Q: What is the target, and how does the starting design sit on it?

A: The target is a winged helix-turn-helix domain-containing protein from Xanthomonas: MLLYESLATQLRQQIEGGTLRAGERLPSIRQLAANHGISTATAVQACLQLEREGRVQARPRSGYFVRTTASALPVATPAMRRRKPGMADHPALQRVL

The starting design is a three-helix minibinder: QNPYEDDPGNPGYVMVEAIEEQMKKKGISPKISRRIVRFFRRMLRSPKLYDEGYRMAKQFFLSLQ

The structures and binding effects described here all come from computer models rather than measurements. The binder's opening loop lies along target R61 and G63. Its first and third helices meet the target helix bearing A41, V44 and L48, while its second reaches target L93 and V96. Each trial changes the template, meaning the best design so far, and is compared with it.

Q: What does M15S do in the first helix?

A: It makes a far poorer predicted binder. The methionine rests against target V44 and L48, and with serine no reliable binding pose emerges. A small polar side chain probably cannot cover that hydrophobic surface.

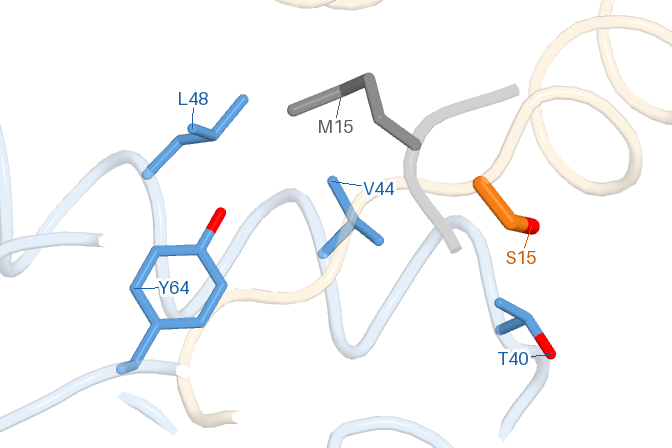
M15S on the earlier pose near target V44 and L48, with the old side chain gray, the new one orange and target residues blue. Only one of the repeated predictions is pictured each time, with dashes for its possible hydrogen bonds; the text counts only contacts that most of the models share.

Q: And N10D, in the opening loop?

A: This comes out ahead in the prediction and becomes the template. Asparagine only packs against target R61. Aspartate keeps that contact, adds a hydrogen bond to the arginine's backbone and forms a salt bridge with its side chain. Adding a complementary charge at nearly the same size likely explains the gain.

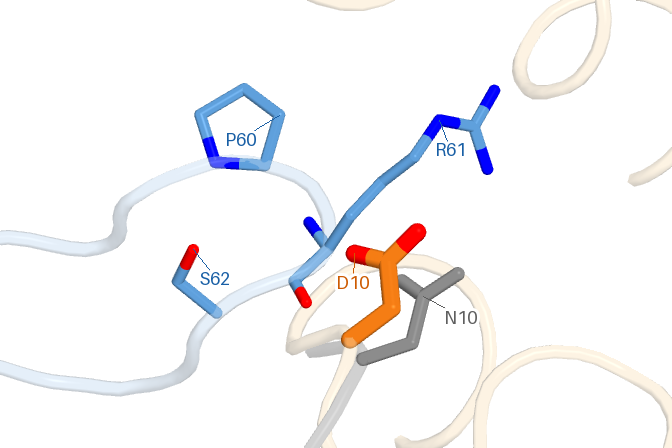
N10D beside target P60, R61 and S62.

Q: What about D7S, in the same loop?

A: It is predicted to be tolerated, with no gain, so the template stays. The aspartate only grazes target R61, and serine makes no lasting contact, so there seems little to lose.

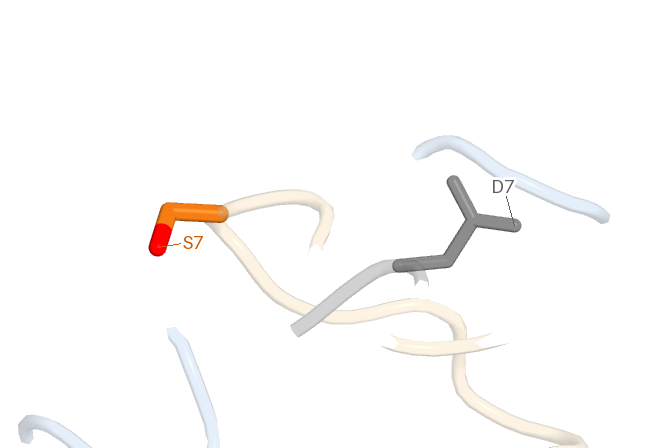
D7S, with the old binder overlaid on the new pose and no target residue near enough to draw.

Q: How does K58W fare in the third helix?

A: It comes out level in the prediction and is not kept. Lysine lies against target L48 and forms a salt bridge with target E51. Tryptophan gives up the bridge but covers target L48, E51 and R52. The pose shifts and contacts elsewhere drop away, perhaps cancelling the benefit of the broader ring.

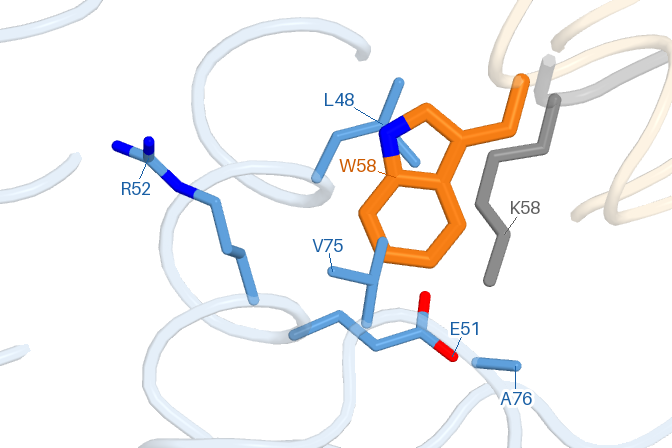
K58W with target L48, E51 and R52.

Q: What happens with L44F/Y50L/M56F, across the second and third helices?

A: The set is expected to hurt, and the template stands. Binder position 44 loses its backbone hydrogen bond to target R61. Leucine at 50 keeps the tyrosine's contact with target P60 and adds R61, while phenylalanine at 56 loses methionine's faint touch on target A92. New contacts also appear elsewhere, so the cause is unclear.

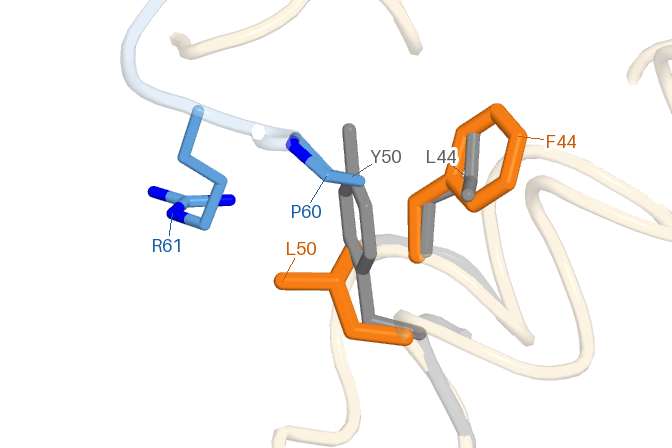
Y50L and L44F near target P60 and R61.

Q: What about F61L, in the third helix?

A: The variant is expected to be a much weaker binder. The phenylalanine spans target A41, V44, Q45 and L48, whereas leucine only brushes V44 and L48. Binder L62 also leaves target L48. Hydrophobicity alone seems insufficient here, with the ring's reach and breadth needed to fill the site.

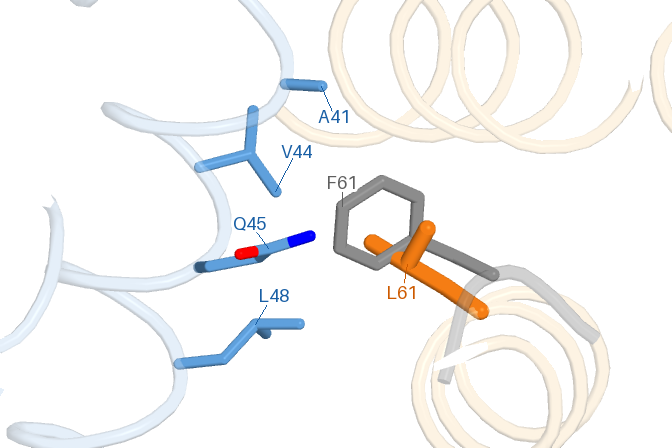
F61L against target A41, V44, Q45 and L48.

Q: And L44Y, in the second helix?

A: Predicted binding is essentially unchanged, so leucine stays. Both residues hydrogen-bond to target R61 through their own backbone, which suggests the side chain contributes little directly.

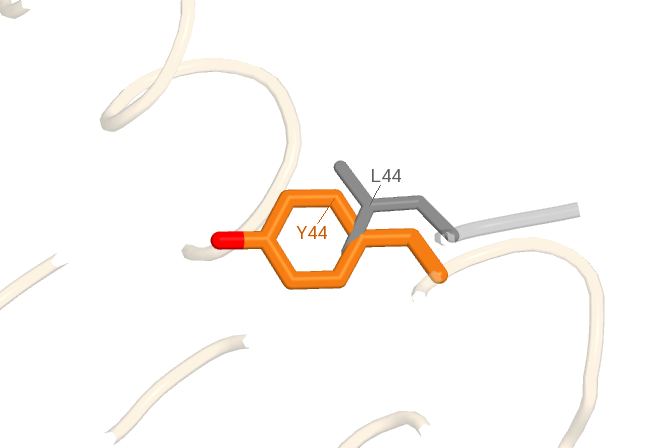
L44Y, with no target residue close enough to be shown.

Q: What does F39E/Y50F/Y54S do to the second and third helices?

A: It is predicted to be very damaging. Binder position 39 trades hydrophobic contact with target V96 for packing on A92 and a salt bridge with R95. Phenylalanine at 50 still meets target P60. Binder Y54 hydrogen-bonds to target E51 and Y64 and packs against E51 and A58, all of which serine loses. Removing either the ring at 39 or the one at 54 could be responsible.

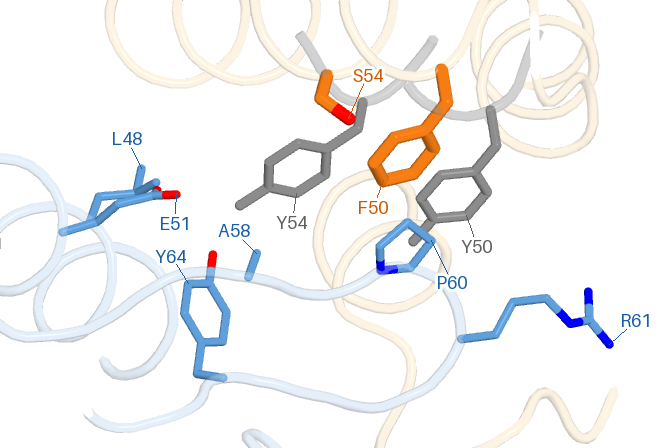
Y54S and Y50F near target E51, A58, P60 and Y64.

Q: How about A18L/Y50F/Y54E, in the first and third helices?

A: This falls far behind in the prediction, with no dependable pose. In the template, binder A18 fits against target T40, A41 and V44, where leucine may be too bulky. Glutamate at 54 removes the tyrosine and could repel target E51. Y50F removes only a hydroxyl beside target P60, but the effects cannot be separated.

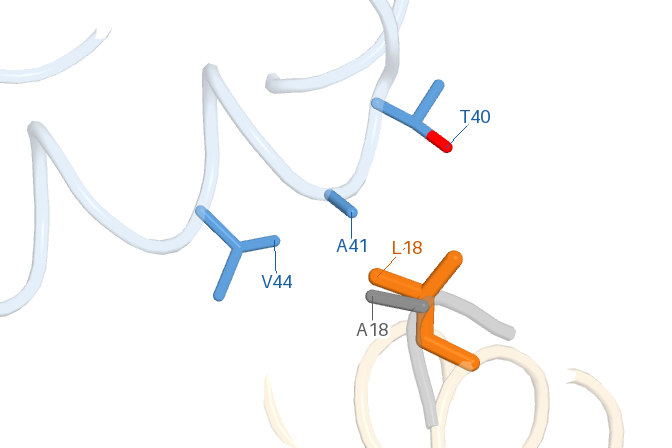
A18L facing target T40, A41 and V44.

Q: What comes of P11L/K31R/L62E, one change in each helix?

A: It is a far better predicted binder and becomes the template. Leucine at 11 keeps proline's packing on target A58, G63 and Y64, exchanges R59 for P60, and forms a backbone hydrogen bond with P60. Unlike proline, it has a backbone NH to donate. Glutamate at 62 swaps packing on target L48 for a salt bridge with R52. Neither residue at 31 holds a target contact.

The pose shifts too. Binder Y50 gains a hydrogen bond to the backbone of target P60, while binder D10 loses its packing and backbone hydrogen bond with target R61. The changes at 11 and 62 are plausible contributors, though neither is tested alone.

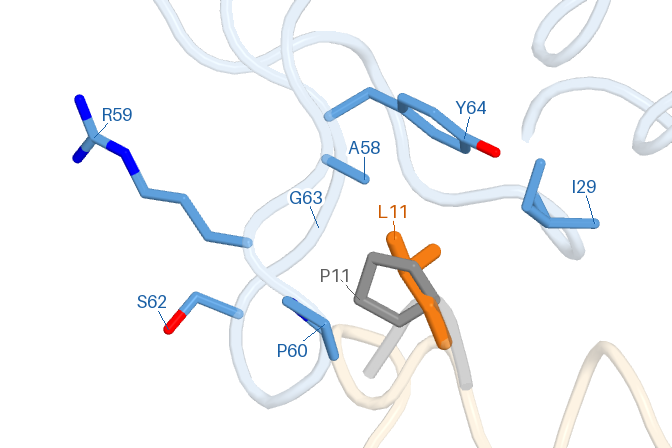
P11L among target A58, P60, G63 and Y64.

Q: What about E17V, in the first helix?

A: It is expected neither to help nor to hurt, and is not adopted. Valine still packs on target T40 but loses glutamate's hydrogen bond to it and the salt bridge with target R30. Binder E21 picks up a hydrogen bond to T40, which may compensate.

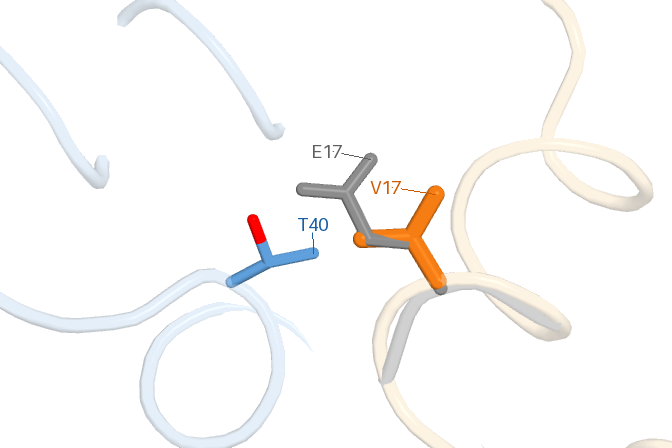
E17V beside target T40, with the old binder overlaid on the new pose.

Q: And G9Y/V14A/Q65V, in the opening loop, first helix and tail?

A: The combination is predicted to be advantageous and is carried forward as the template. Tyrosine keeps glycine's backbone hydrogen bond with target G63, and adds packing on target R25, S28 and S62 and a hydrogen bond to Q31. Alanine at 14 retains target I29 but releases R30. Valine at 65 stays against target Q45 without glutamine's hydrogen bond. The tyrosine's added surface is a tempting explanation, but the gain belongs to the set.

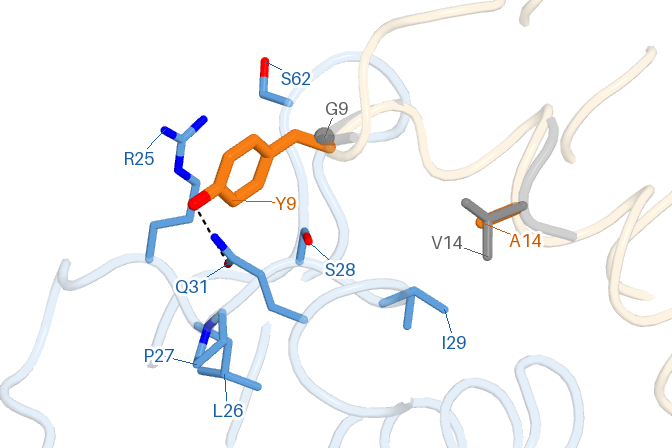
G9Y and V14A near target R25, S28, I29, Q31 and S62, with the old binder overlaid on the new pose.

Q: What does P8H do in the opening loop?

A: The prediction hardly moves, and proline stays. Proline skims target S28, I29 and R30, while histidine hydrogen-bonds to S28 and packs on S28 and R30. These extra contacts bring no evident benefit.

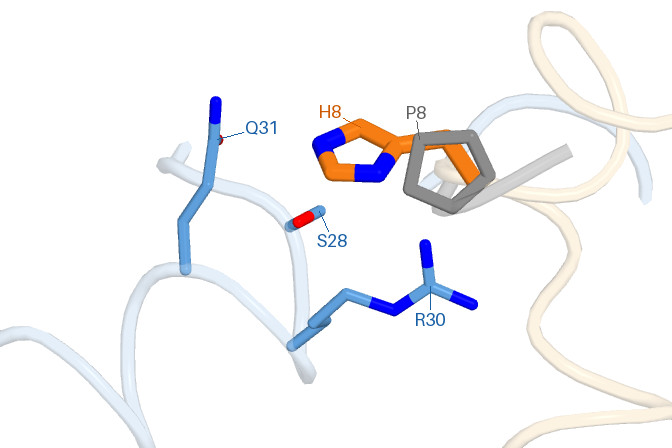
P8H beside target S28, R30 and Q31.

Q: How does E17Q/A18V/Y54T fare, in the first and third helices?

A: It comes out far behind in the prediction. Glutamine at 17 loses target T40, and threonine at 54 loses the tyrosine's contact with target P60. Valine at 18 touches the same target residues as alanine, but its branching may crowd them. Binder L11 and A14 also lose contacts, suggesting a wider disturbance.

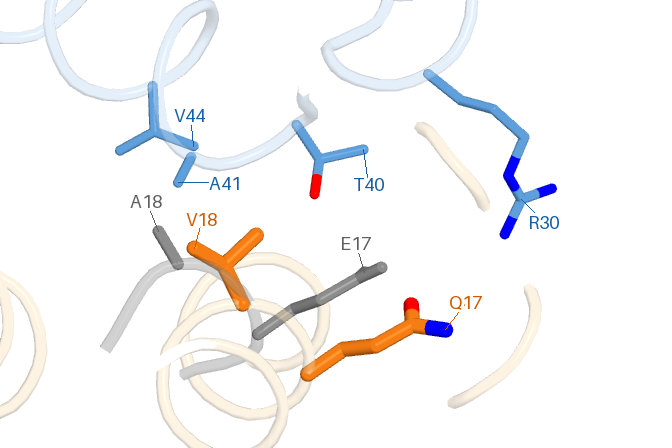
A18V and E17Q near target R30, T40, A41 and V44.

Q: What about Y9M/A14F/F61V, in the opening loop and the first and third helices?

A: This is a much poorer predicted binder. Methionine at 9 keeps the tyrosine's packing but loses the hydrogen bonds with target Q31 and G63. Phenylalanine at 14 extends from target I29 to R30 and T40, while valine at 61 scarcely reaches target V44, Q45 and L48. Given F61L, losing that ring is a likely contributor.

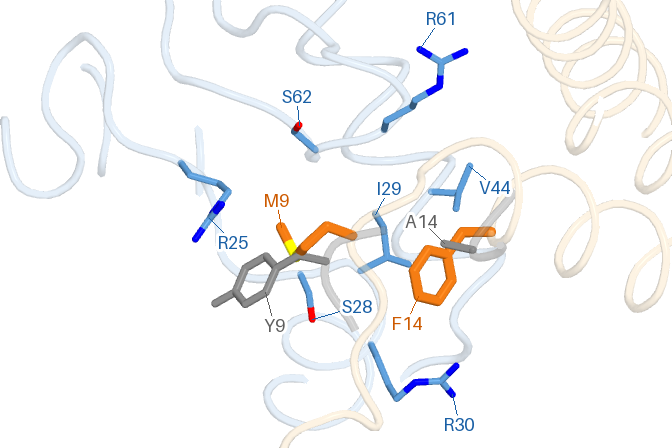
Y9M and A14F near target R25, S28, I29, R30 and S62.

Q: And Y9R/L11R/E17P, in the opening loop and first helix?

A: These changes are expected to hurt greatly. The pose moves, and positions 9 and 17 lose their hold on the target. Arginine at 11 leaves leucine's site around target A58 and Y64 and merely grazes R61. Positive charges may be unwelcome on this arginine-rich surface, and proline probably distorts the helix.

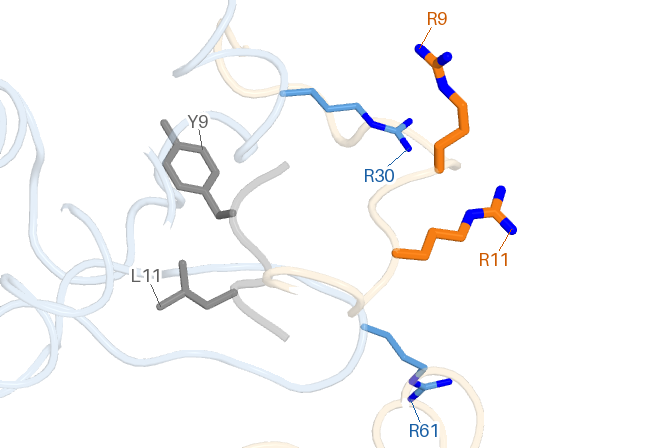
L11R and Y9R near target R30 and R61, with the old binder overlaid on the new pose.

Q: What happens with A18M/E21Y/Q59L, in the first and third helices?

A: The result is expected to be a far weaker binder. Methionine at 18 keeps target A41 and V44 but loses T40. Tyrosine at 21 lacks glutamate's hydrogen bond to the backbone of target A41, and position 59 moves from target H90 to P85. Binder F61 also loses target A41 and V44, so the added bulk may be prying the helices apart.

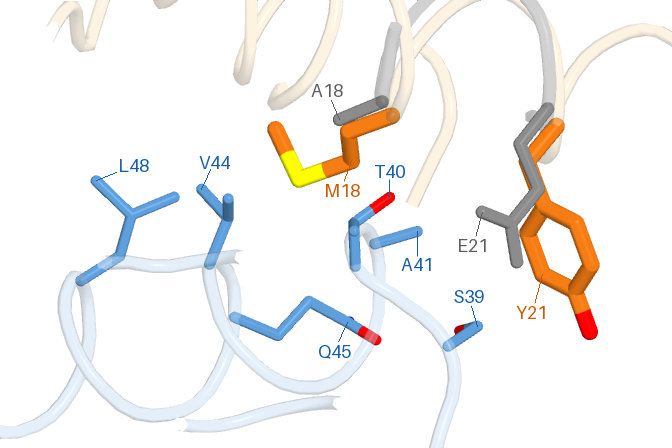
A18M and E21Y along target T40, A41, V44 and Q45.

Q: What does P8Y/Y9E/K26L do, in the opening loop and first helix?

A: It is predicted to be tolerated without improvement, so the template remains. Tyrosine at 8 packs on target R61 and S62, and position 26 still has no steady contact. Glutamate at 9 gives up target R25, Q31 and G63, but packs on S28 and I29 and hydrogen-bonds to the backbones of I29 and S62. The loop apparently has more than one workable arrangement.

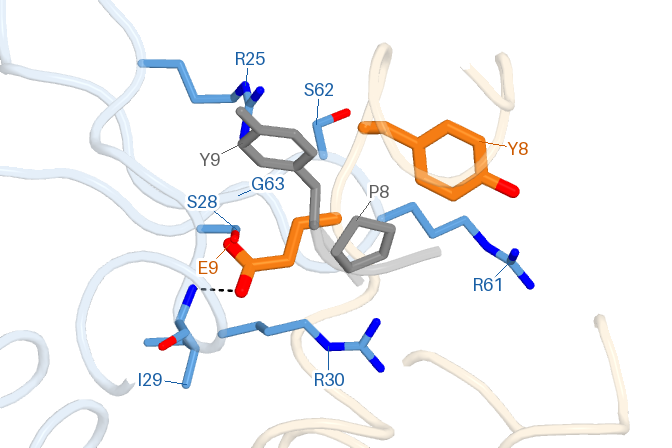
Y9E and P8Y near target S28, I29, R61 and S62.

Q: Which design is best overall?

A: The one carrying G9Y/N10D/P11L/V14A/K31R/L62E/Q65V is a far better predicted binder than the start, with a confidently modelled interface: QNPYEDDPYDLGYAMVEAIEEQMKKKGISPRISRRIVRFFRRMLRSPKLYDEGYRMAKQFFESLV

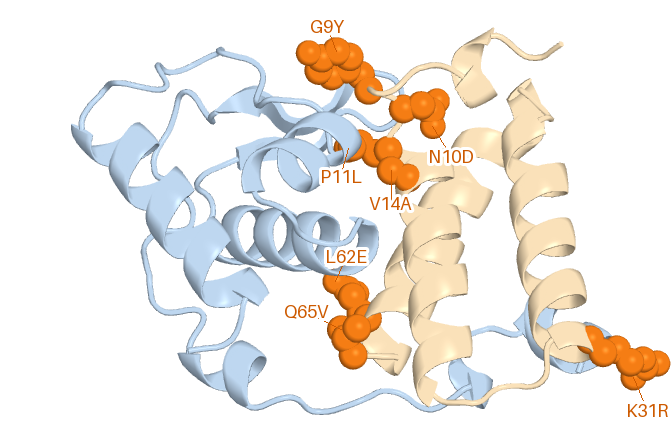
The final complex, with the target pale blue, the binder pale orange and side chains that differ from the start as orange spheres.

Q: What does this target want from a binder?

A: The predictions favor substantial hydrophobic side chains over target V44 and L48, with methionine at binder position 15 and phenylalanine at 61. Shrinking either alone is very costly. They also appear to favor alanine at 18 and tyrosine at 54, since every replacement falls far behind, though always alongside other changes. Binder F39, F40 and F60 cover the hydrophobic patch around target L93, but are not tested individually.

Around this core, the predictions favor acidic partners for target arginines. Aspartate at binder position 10 helps alone, although binder D51 supplies the final bridge to target R61. Glutamate at 62 pairs with target R52, leucine at 11 fits beside target P60 and Y64, and tyrosine at 9 reaches target R25 and Q31, each arriving within a favorable set. Binder positions 7, 8, 17 and 58 accept some variation without gain. The changes to avoid are smaller residues at 15 or 61 and, less certainly, bulk at 18, loss of the ring at 54, arginines at 9 and 11, and proline in the middle of the first helix.